The target is a 4-oxalocrotonate tautomerase-like domain-containing protein from Hyphomicrobiales.

Target sequence: MPLLTLSLSAAKDGNRAGKAARILTDLTARHLGKAPEVTAVIVHEHDPARWFIGAEPLAGDVAARASFALDVKVTAGTNTKAEISAYIDAVFAAMGALTGAVRTESYIVVDEVPAPNWGFGGRTQEHRFIAGRRAEPATELTAP

Starting nanobody, numbered sequentially along the chain: EVQLVESGGGLVQAGGSLRLSCVASGIDIDGYQLAWYRQPPGNERDWVATIYRTYTFAADSVKGRFTVSRDNAKNTLYLQMNSLEPEDTATYYCWDDGHKIWGQGTLVTVSS

Predicted starting complex, target first:
């Protein structure tokens, strides 16, 4: 299930991590079809003086905009190009709503990981898919 | 050659309305993130509102009173300002984040 790592330039009023996590969990469910209860979001805030765009620090930008970088891990083959495109658009818009003033130079990467190569709770996503099929009656299927 | 030009500023009484325009020339604003900022006398430039595609965002201090919009065919960004208050007095600037260009500013003065 999804692992999200958000890097966000720090703001003076600070308390954005909880809102970001709720927004991202919701968008990951709505656009990528991922279960909210097993979606993990890690939020890192960084000093704008150590955040560079075009080799210039974000601190001192007269436009005073935030920037972000989002890394999303999902199981390969579970999302279409259209879903990923809609997700990227919705996340950029939602981060604009959260921060008010976001740089165009803010990045979203959807990293599709082969099912045998990652997992949670000590099991691979491939193993969870196989186990889910075995745990259900023959007439039912478990979603990944 | 490449510029943003604001207009529509002026003197208005508290509770009044103004519509600011920002006309771009030498560039196409379609598809880019655009914003309004304001600089009160003796203060720093503050974010007011942003438009990205069909999404709009506004600072808490102006939410519900100010509306940002654009007309891509006219290459123009707008700010509709309603229920103006004396604290809205500032020079208003448009900003194109895609091209990194500021306008020259238009002064809005709200009298009590």
């Amino acid at each position: 299930m999804p692992l999200l790592t958000l890097s966000l330039s720090a703001a003076k009023d600070g308390n954005r991590a909880g809102k970001a996590a709720r927004i991202l969990t919701d968008l990951t469910a709505r656009h990528l079809g991922k279960a909210p209860e097993v979606t993990a979001v890690i939020v890192h805030e960084h000093d704008p003086a150590r955040w560079f765009i075009g080799a210039e620090p974000l601190a001192g930008d007269v436009a005073a905009r935030a920037s972000f970088a989002l890394d999303v891990k999902v199981t390969a083959g579970t999302n279409t190009k259209a879903e990923i495109s809609a997700y990227i658009d919705a996340v950029f818009a939602a981060m604009g709503a959260l921060t008010g003033a976001v740089r165009t130079e803010s990045y979203i990467v959807v990293d599709e990981v082969p099912a045998p190569n990652w997992g949670f709770g000590g099991r691979t996503q491939e193993h969870r898919f196989i186990a889910g099929r075995r745990a259900e009656p023959a007439t039912e299927l478990t979603a990944p | 050659e490449v510029q943003l030009v604001e207009s529509g500023g002026g003197l208005v009484q508290a509770g009044g309305s103004l519509r600011l325009s920002c006309v771009a020339s030498g560039i196409d604003i379609d598809g880019y993130q655009l914003a309004w900022y304001r600089q009160p006398p003796g203060n720093e430039r503050d974010w007011v509102a942003t438009i990205y595609r069909t999404y709009t965002f506004a600072a808490d201090s102006v939410k519900g009173r100010f509306t940002v919009s654009r007309d891509n065919a006219k290459n123009t960004l707008y700010l509709q300002m309603n229920s103006l208050e004396p604290e809205d007095t500032a020079t208003y600037y448009c900003w194109d984040d895609g091209h990194k260009i500021w306008g020259q500013g238009t002064l809005v003065t709200v009298s009590s």

All structures and outcomes here are model predictions, untested by experiment.

Round 1. Imagine a binder that differs from the parent (the best design so far) only by R to K at position 53. In CDR2, R53 packs against target D89 and forms a salt bridge with it. How would affinity compare?

Result: Predicted affinity is roughly unchanged, and the parent stays. K53 keeps both interactions, so either positive side chain seems to suit this acidic spot.

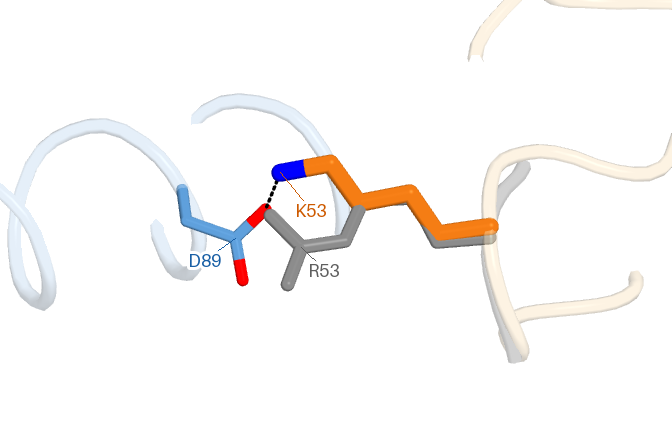
R to K at binder position 53 beside target D89, with the old side chain gray, the new one orange and the target's residues blue. Only one of the repeated predictions is pictured each time, with dashes for its possible hydrogen bonds; the discussion ignores those that don't recur across predictions.

Round 2. Binder Y52 hydrogen-bonds to target D89 and rests on F92 and A93, while its neighbor R53 pairs with D89. With Y to W at position 52 and R to Y at position 53, does the nanobody bind more or less avidly?

Result: Less avidly, by prediction. The variant has no reliable placement on the target. Losing the positive partner of D89 could hurt, as could the bulkier ring, but the two cannot be separated.

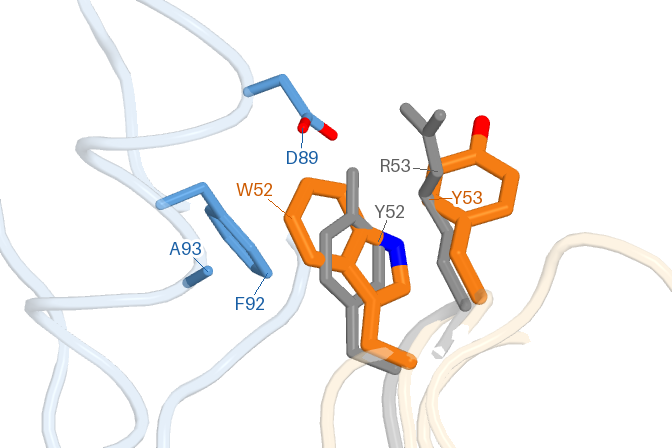
Y to W at position 52 and R to Y at position 53, with target D89, F92 and A93.

Round 3. Up, down or flat: how does binding respond to Y to I at position 52 and F to D at position 57? Both original CDR2 rings lie on a target helix, Y52 at D89, F92 and A93, and F57 at A93, G96 and A97.

Result: Predicted binding goes sharply down, and the pose is uncertain. One plausible cost is a carboxylate facing alanine and glycine, whose surface offers no compensating charge. The isoleucine may also contribute.

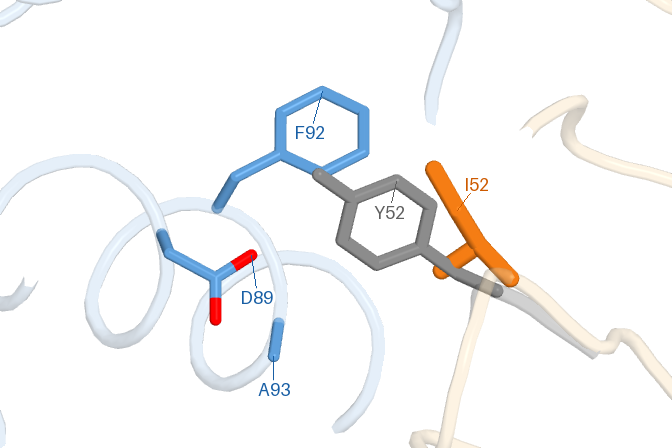
Y to I at position 52, laid onto the parent's pose, with target D89, F92 and A93.

Round 4. Binder T50 only grazes target G100. Binder K100, in CDR3, forms a salt bridge with target E105 near the like-charged R103. Will T to D at position 50 and K to R at position 100 strengthen binding?

Result: No, binding is predicted to be far weaker, with no dependable pose. Arginine preserves the charge, so the new acid at the interface is a natural suspect, though neither substitution is tried alone.

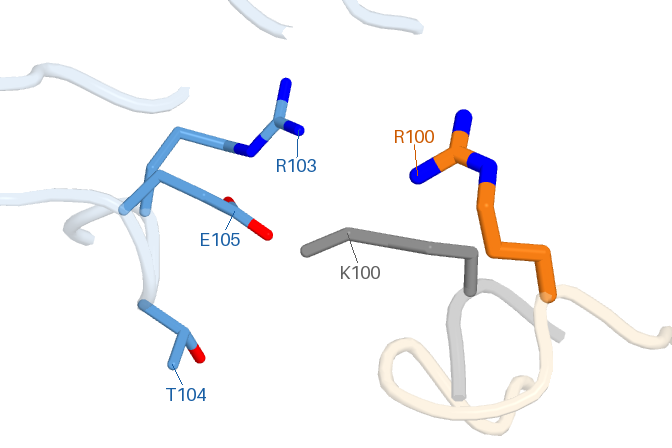
K to R at binder position 100, with target R103, T104 and E105.

Round 5. Does Y to L at position 52 damage the interface? The tyrosine supplies a hydrogen bond to target D89 and packing on F92 and A93.

Result: No, predicted binding holds, and the parent stays. L52 touches only F92. Nonpolar contact with that ring may be enough, making the hydrogen bond dispensable.

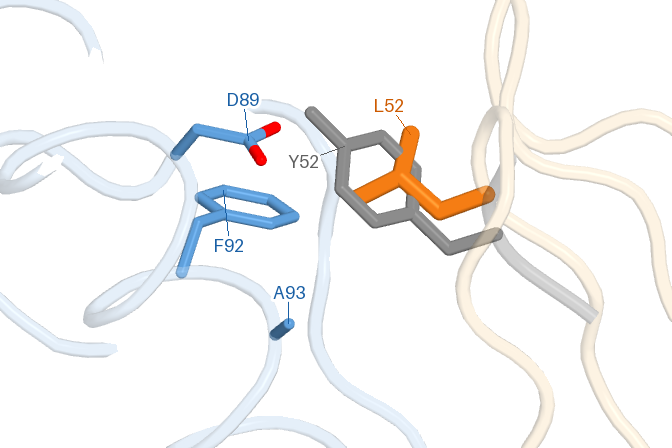
Y to L at position 52, with target D89, F92 and A93.

Round 6. Binder Y55 leans on target A93, and binder F57 covers A93, G96 and A97. Would Y to L at position 55 with F to Q at position 57 help or hurt?

Result: The pair is predicted to hurt. L55 still reaches A93, but Q57 shifts to target A97 and G100, leaving A93 and G96. A flexible, polar side chain probably covers this flat patch less well than a ring, although the leucine may share the blame.

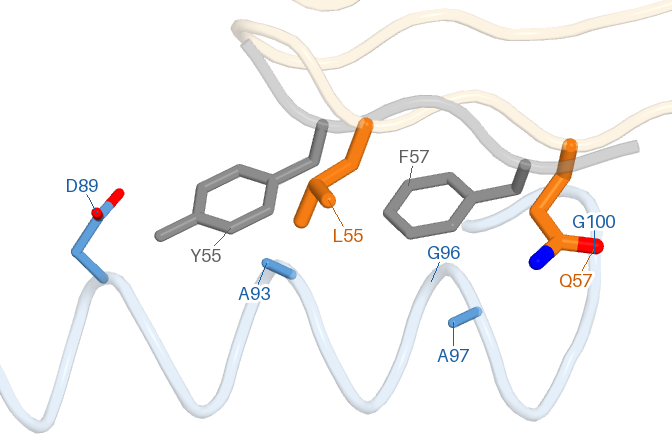
Y to L at position 55 and F to Q at position 57, with target D89, A93, G96, A97 and G100.

Round 7. Picture the parent with Y to G at position 52 and Y to L at position 55. Both tyrosines touch target A93, and Y52 also meets D89 and F92. How would affinity compare?

Result: Predicted affinity is lower, and the binding geometry is unresolved. Glycine has no side chain to set against F92 and may loosen CDR2, but the effect of L55 is again unknown.

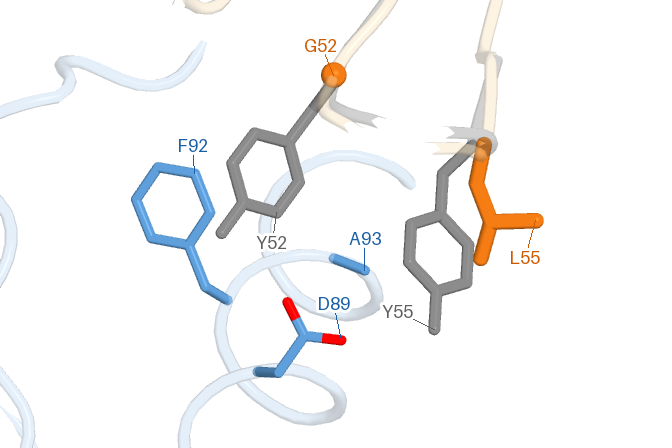
Y to G at position 52 and Y to L at position 55, laid onto the parent's pose, with target D89, F92 and A93.

Round 8. In CDR1, binder Q33 packs on target F92 and hydrogen-bonds to the V102 backbone. In CDR3, binder D97 forms a salt bridge with target R65 and hydrogen-bonds to both backbone and side chain of T104. Is binding tighter or looser with Q to K at position 33 and D to W at position 97?

Result: Much looser, as modelled, with no trustworthy pose. Tryptophan cannot reproduce the aspartate's polar network, and lysine adds positive charge to a face that already meets arginines. Either could explain the loss.

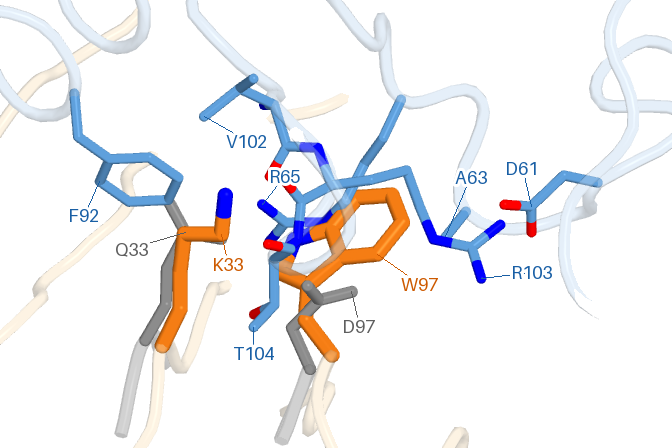
Q to K at position 33 and D to W at position 97, laid onto the parent's pose, with target D61, A63, R65, F92, V102, R103 and T104.

Round 9. Binder G98, in CDR3, makes only glancing contact with target T104. Does G to Y at position 98 send binding up, down or leave it flat?

Result: Up, by prediction, and this variant becomes the parent. Y98 packs on T104. A side chain here may add useful surface or steady the loop next to binder D97.

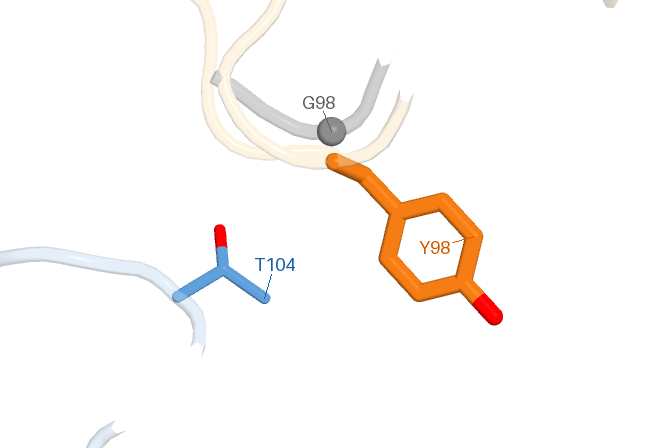
G to Y at position 98, with target T104.

Round 10. Will D to Y at position 97 and K to R at position 100 let the binder engage more strongly? Binder D97 bonds to target R65 and T104 and now packs on R103, while binder K100 pairs with E105.

Result: No, far less strongly in the prediction, and the variant finds no settled placement. Losing the small acid is a likely cause, but R100 has now appeared in two large losses and may also matter.

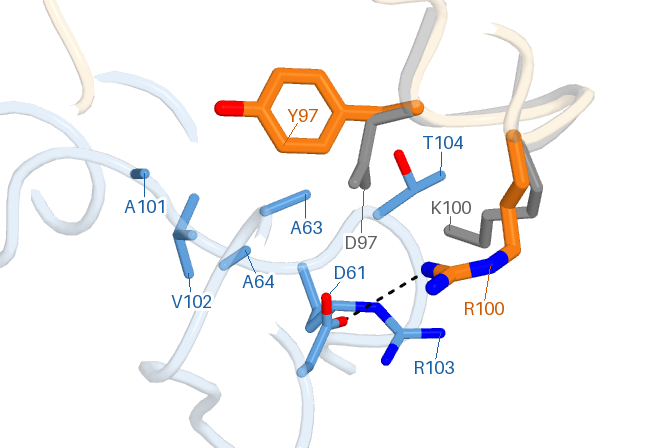
D to Y at position 97 and K to R at position 100, with target D61, A63, A64, A101, V102, R103 and T104.

Round 11. Binder D30, in CDR1, has no consistent target contact, whereas F57 lies over target A93, G96 and A97. Do D to G at position 30 and F to Y at position 57 damage the interface?

Result: No, binding is expected to hold, and the parent is unchanged. G30 makes no steady contact either. Y57 covers target G96, A97 and G100, suggesting that a similar ring can serve on this patch.

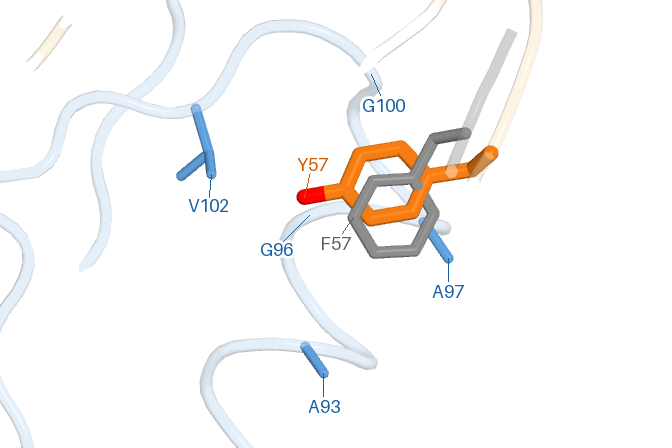
F to Y at position 57, with target A93, G96, A97, G100 and V102.

Round 12. Would T to E at position 50 with D to Y at position 97 help or hurt? Binder T50 just brushes target G100, and binder D97 links to target R65, R103 and T104.

Result: They are predicted to hurt badly, leaving the pose undetermined. Both an acid at 50 and a ring at 97 have featured in earlier losses, so either may be responsible.

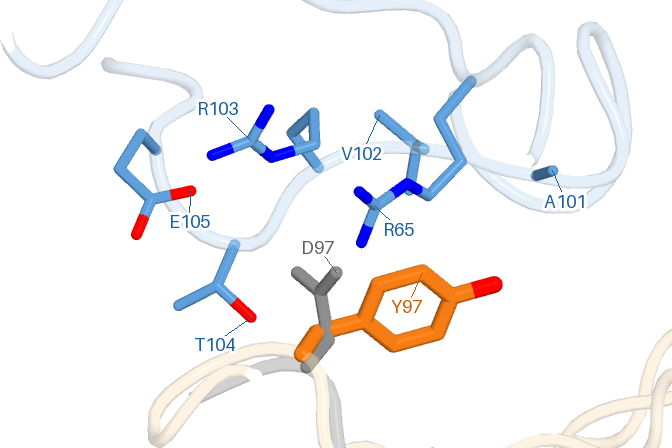
D to Y at position 97, laid onto the parent's pose, with target R65, A101, V102, R103, T104 and E105.

Round 13. Imagine Y to F at position 52 with D to E at position 97. The tyrosine hydrogen-bonds to target D89 and packs on F92 and A93, and the aspartate bonds to target R65 and T104. How would affinity compare?

Result: Predicted affinity is far lower, without a credible pose. Since leucine at 52 managed without the hydroxyl, suspicion falls on E97. It keeps the charge, but its extra carbon may misplace the carboxylate.

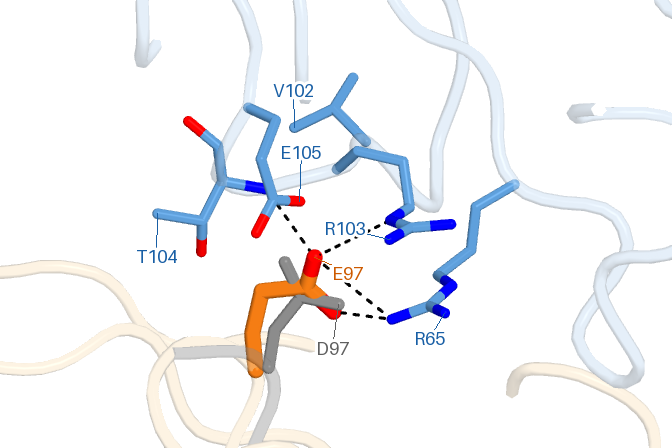
D to E at position 97, with target R65, V102, R103, T104 and E105.

Round 14. With only Y to R at position 52, replacing the ring that meets target D89, F92 and A93, does the nanobody bind more or less avidly?

Result: Far less avidly, by prediction. Yet R52 forms a salt bridge with D89 and packs on F92, and binder Y55 gains a hydrogen bond to D89, so the contacts do not explain the drop. Burying a charge beside binder R53 may be costly.

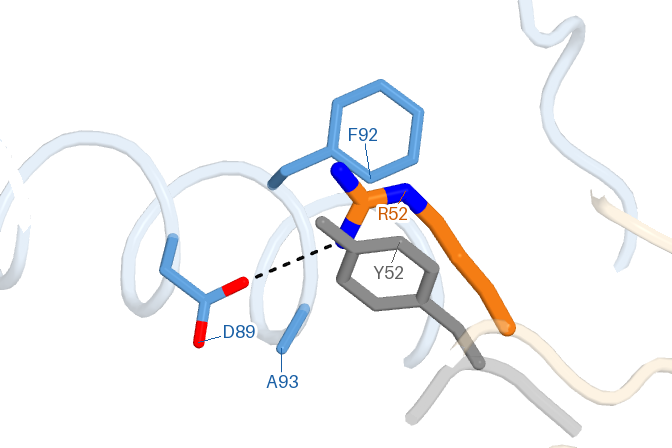
Y to R at position 52, with target D89, F92 and A93.

Round 15. In the parent's CDR3, W95 packs on target R65 and Y98 on target T104. Up, down or flat for W to Q at position 95 with Y to T at position 98?

Result: Predicted binding goes up, and both substitutions enter the parent. Q95 and T98 hardly reach those partners. However, binder Q33 gains a hydrogen bond to target T104, binder R45 packs on V62, and binder D97 trades packing on R103 for T104. The smaller side chains may let the surfaces settle together, which suggests that a ring at 98 is not essential.

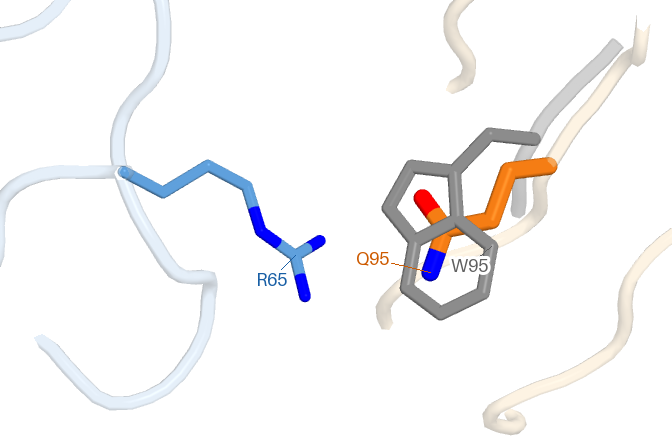
W to Q at position 95, with target R65.

Round 16. Will Y to R at position 55 and F to W at position 57 strengthen engagement? Y55 rests on target A93, and F57 on A93, G96 and A97.

Result: Yes, predicted binding is far stronger, and both are kept. R55 still packs on A93. W57 spans target A93, G96, A97 and G100 and hydrogen-bonds to the backbones of both glycines. A broad ring with an NH donor plausibly suits this exposed helix end, though its share of the gain is not isolated.

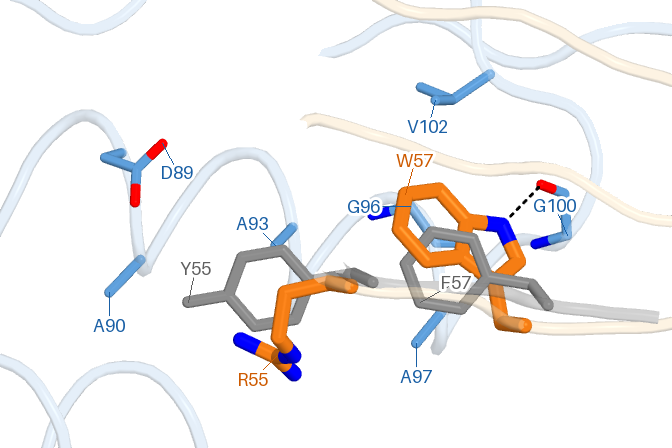
Y to R at position 55 and F to W at position 57, with target D89, A90, A93, G96, A97, G100 and V102.

The best design overall carries R55, W57, Q95 and T98. It has a confidently modelled interface and is predicted to bind far better than the start.

Final sequence: EVQLVESGGGLVQAGGSLRLSCVASGIDIDGYQLAWYRQPPGNERDWVATIYRTRTWAADSVKGRFTVSRDNAKNTLYLQMNSLEPEDTATYYCQDDTHKIWGQGTLVTVSS

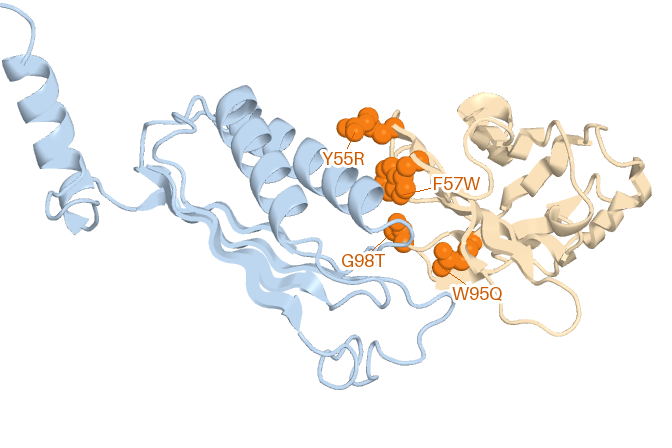
The final complex, with the target pale blue, the binder pale orange and the side chains that differ from the start as orange spheres.

Along the target helix, the predictions favor an aromatic at binder position 57, with tryptophan in the best design alongside arginine at 55. They favor an uncharged side chain at 52, tyrosine or leucine, against target F92, and arginine or lysine at 53 for target D89.

At the target's loops, they favor aspartate at binder position 97 for R65 and T104, with the modestly sized Q95 and T98 nearby. The best design also retains Q33 for target V102 and T104, and K100 for target E105. Its framework residues Y37, R45, W47 and W102 cover target V62, A63, G100 and A101.

The clearest substitution to avoid is arginine at 52. The predictions also disfavor replacing binder D97, even with glutamate, putting an acid at 50, arginine at 100, or aspartate or glutamine at 57, although each of these was seen only alongside another substitution.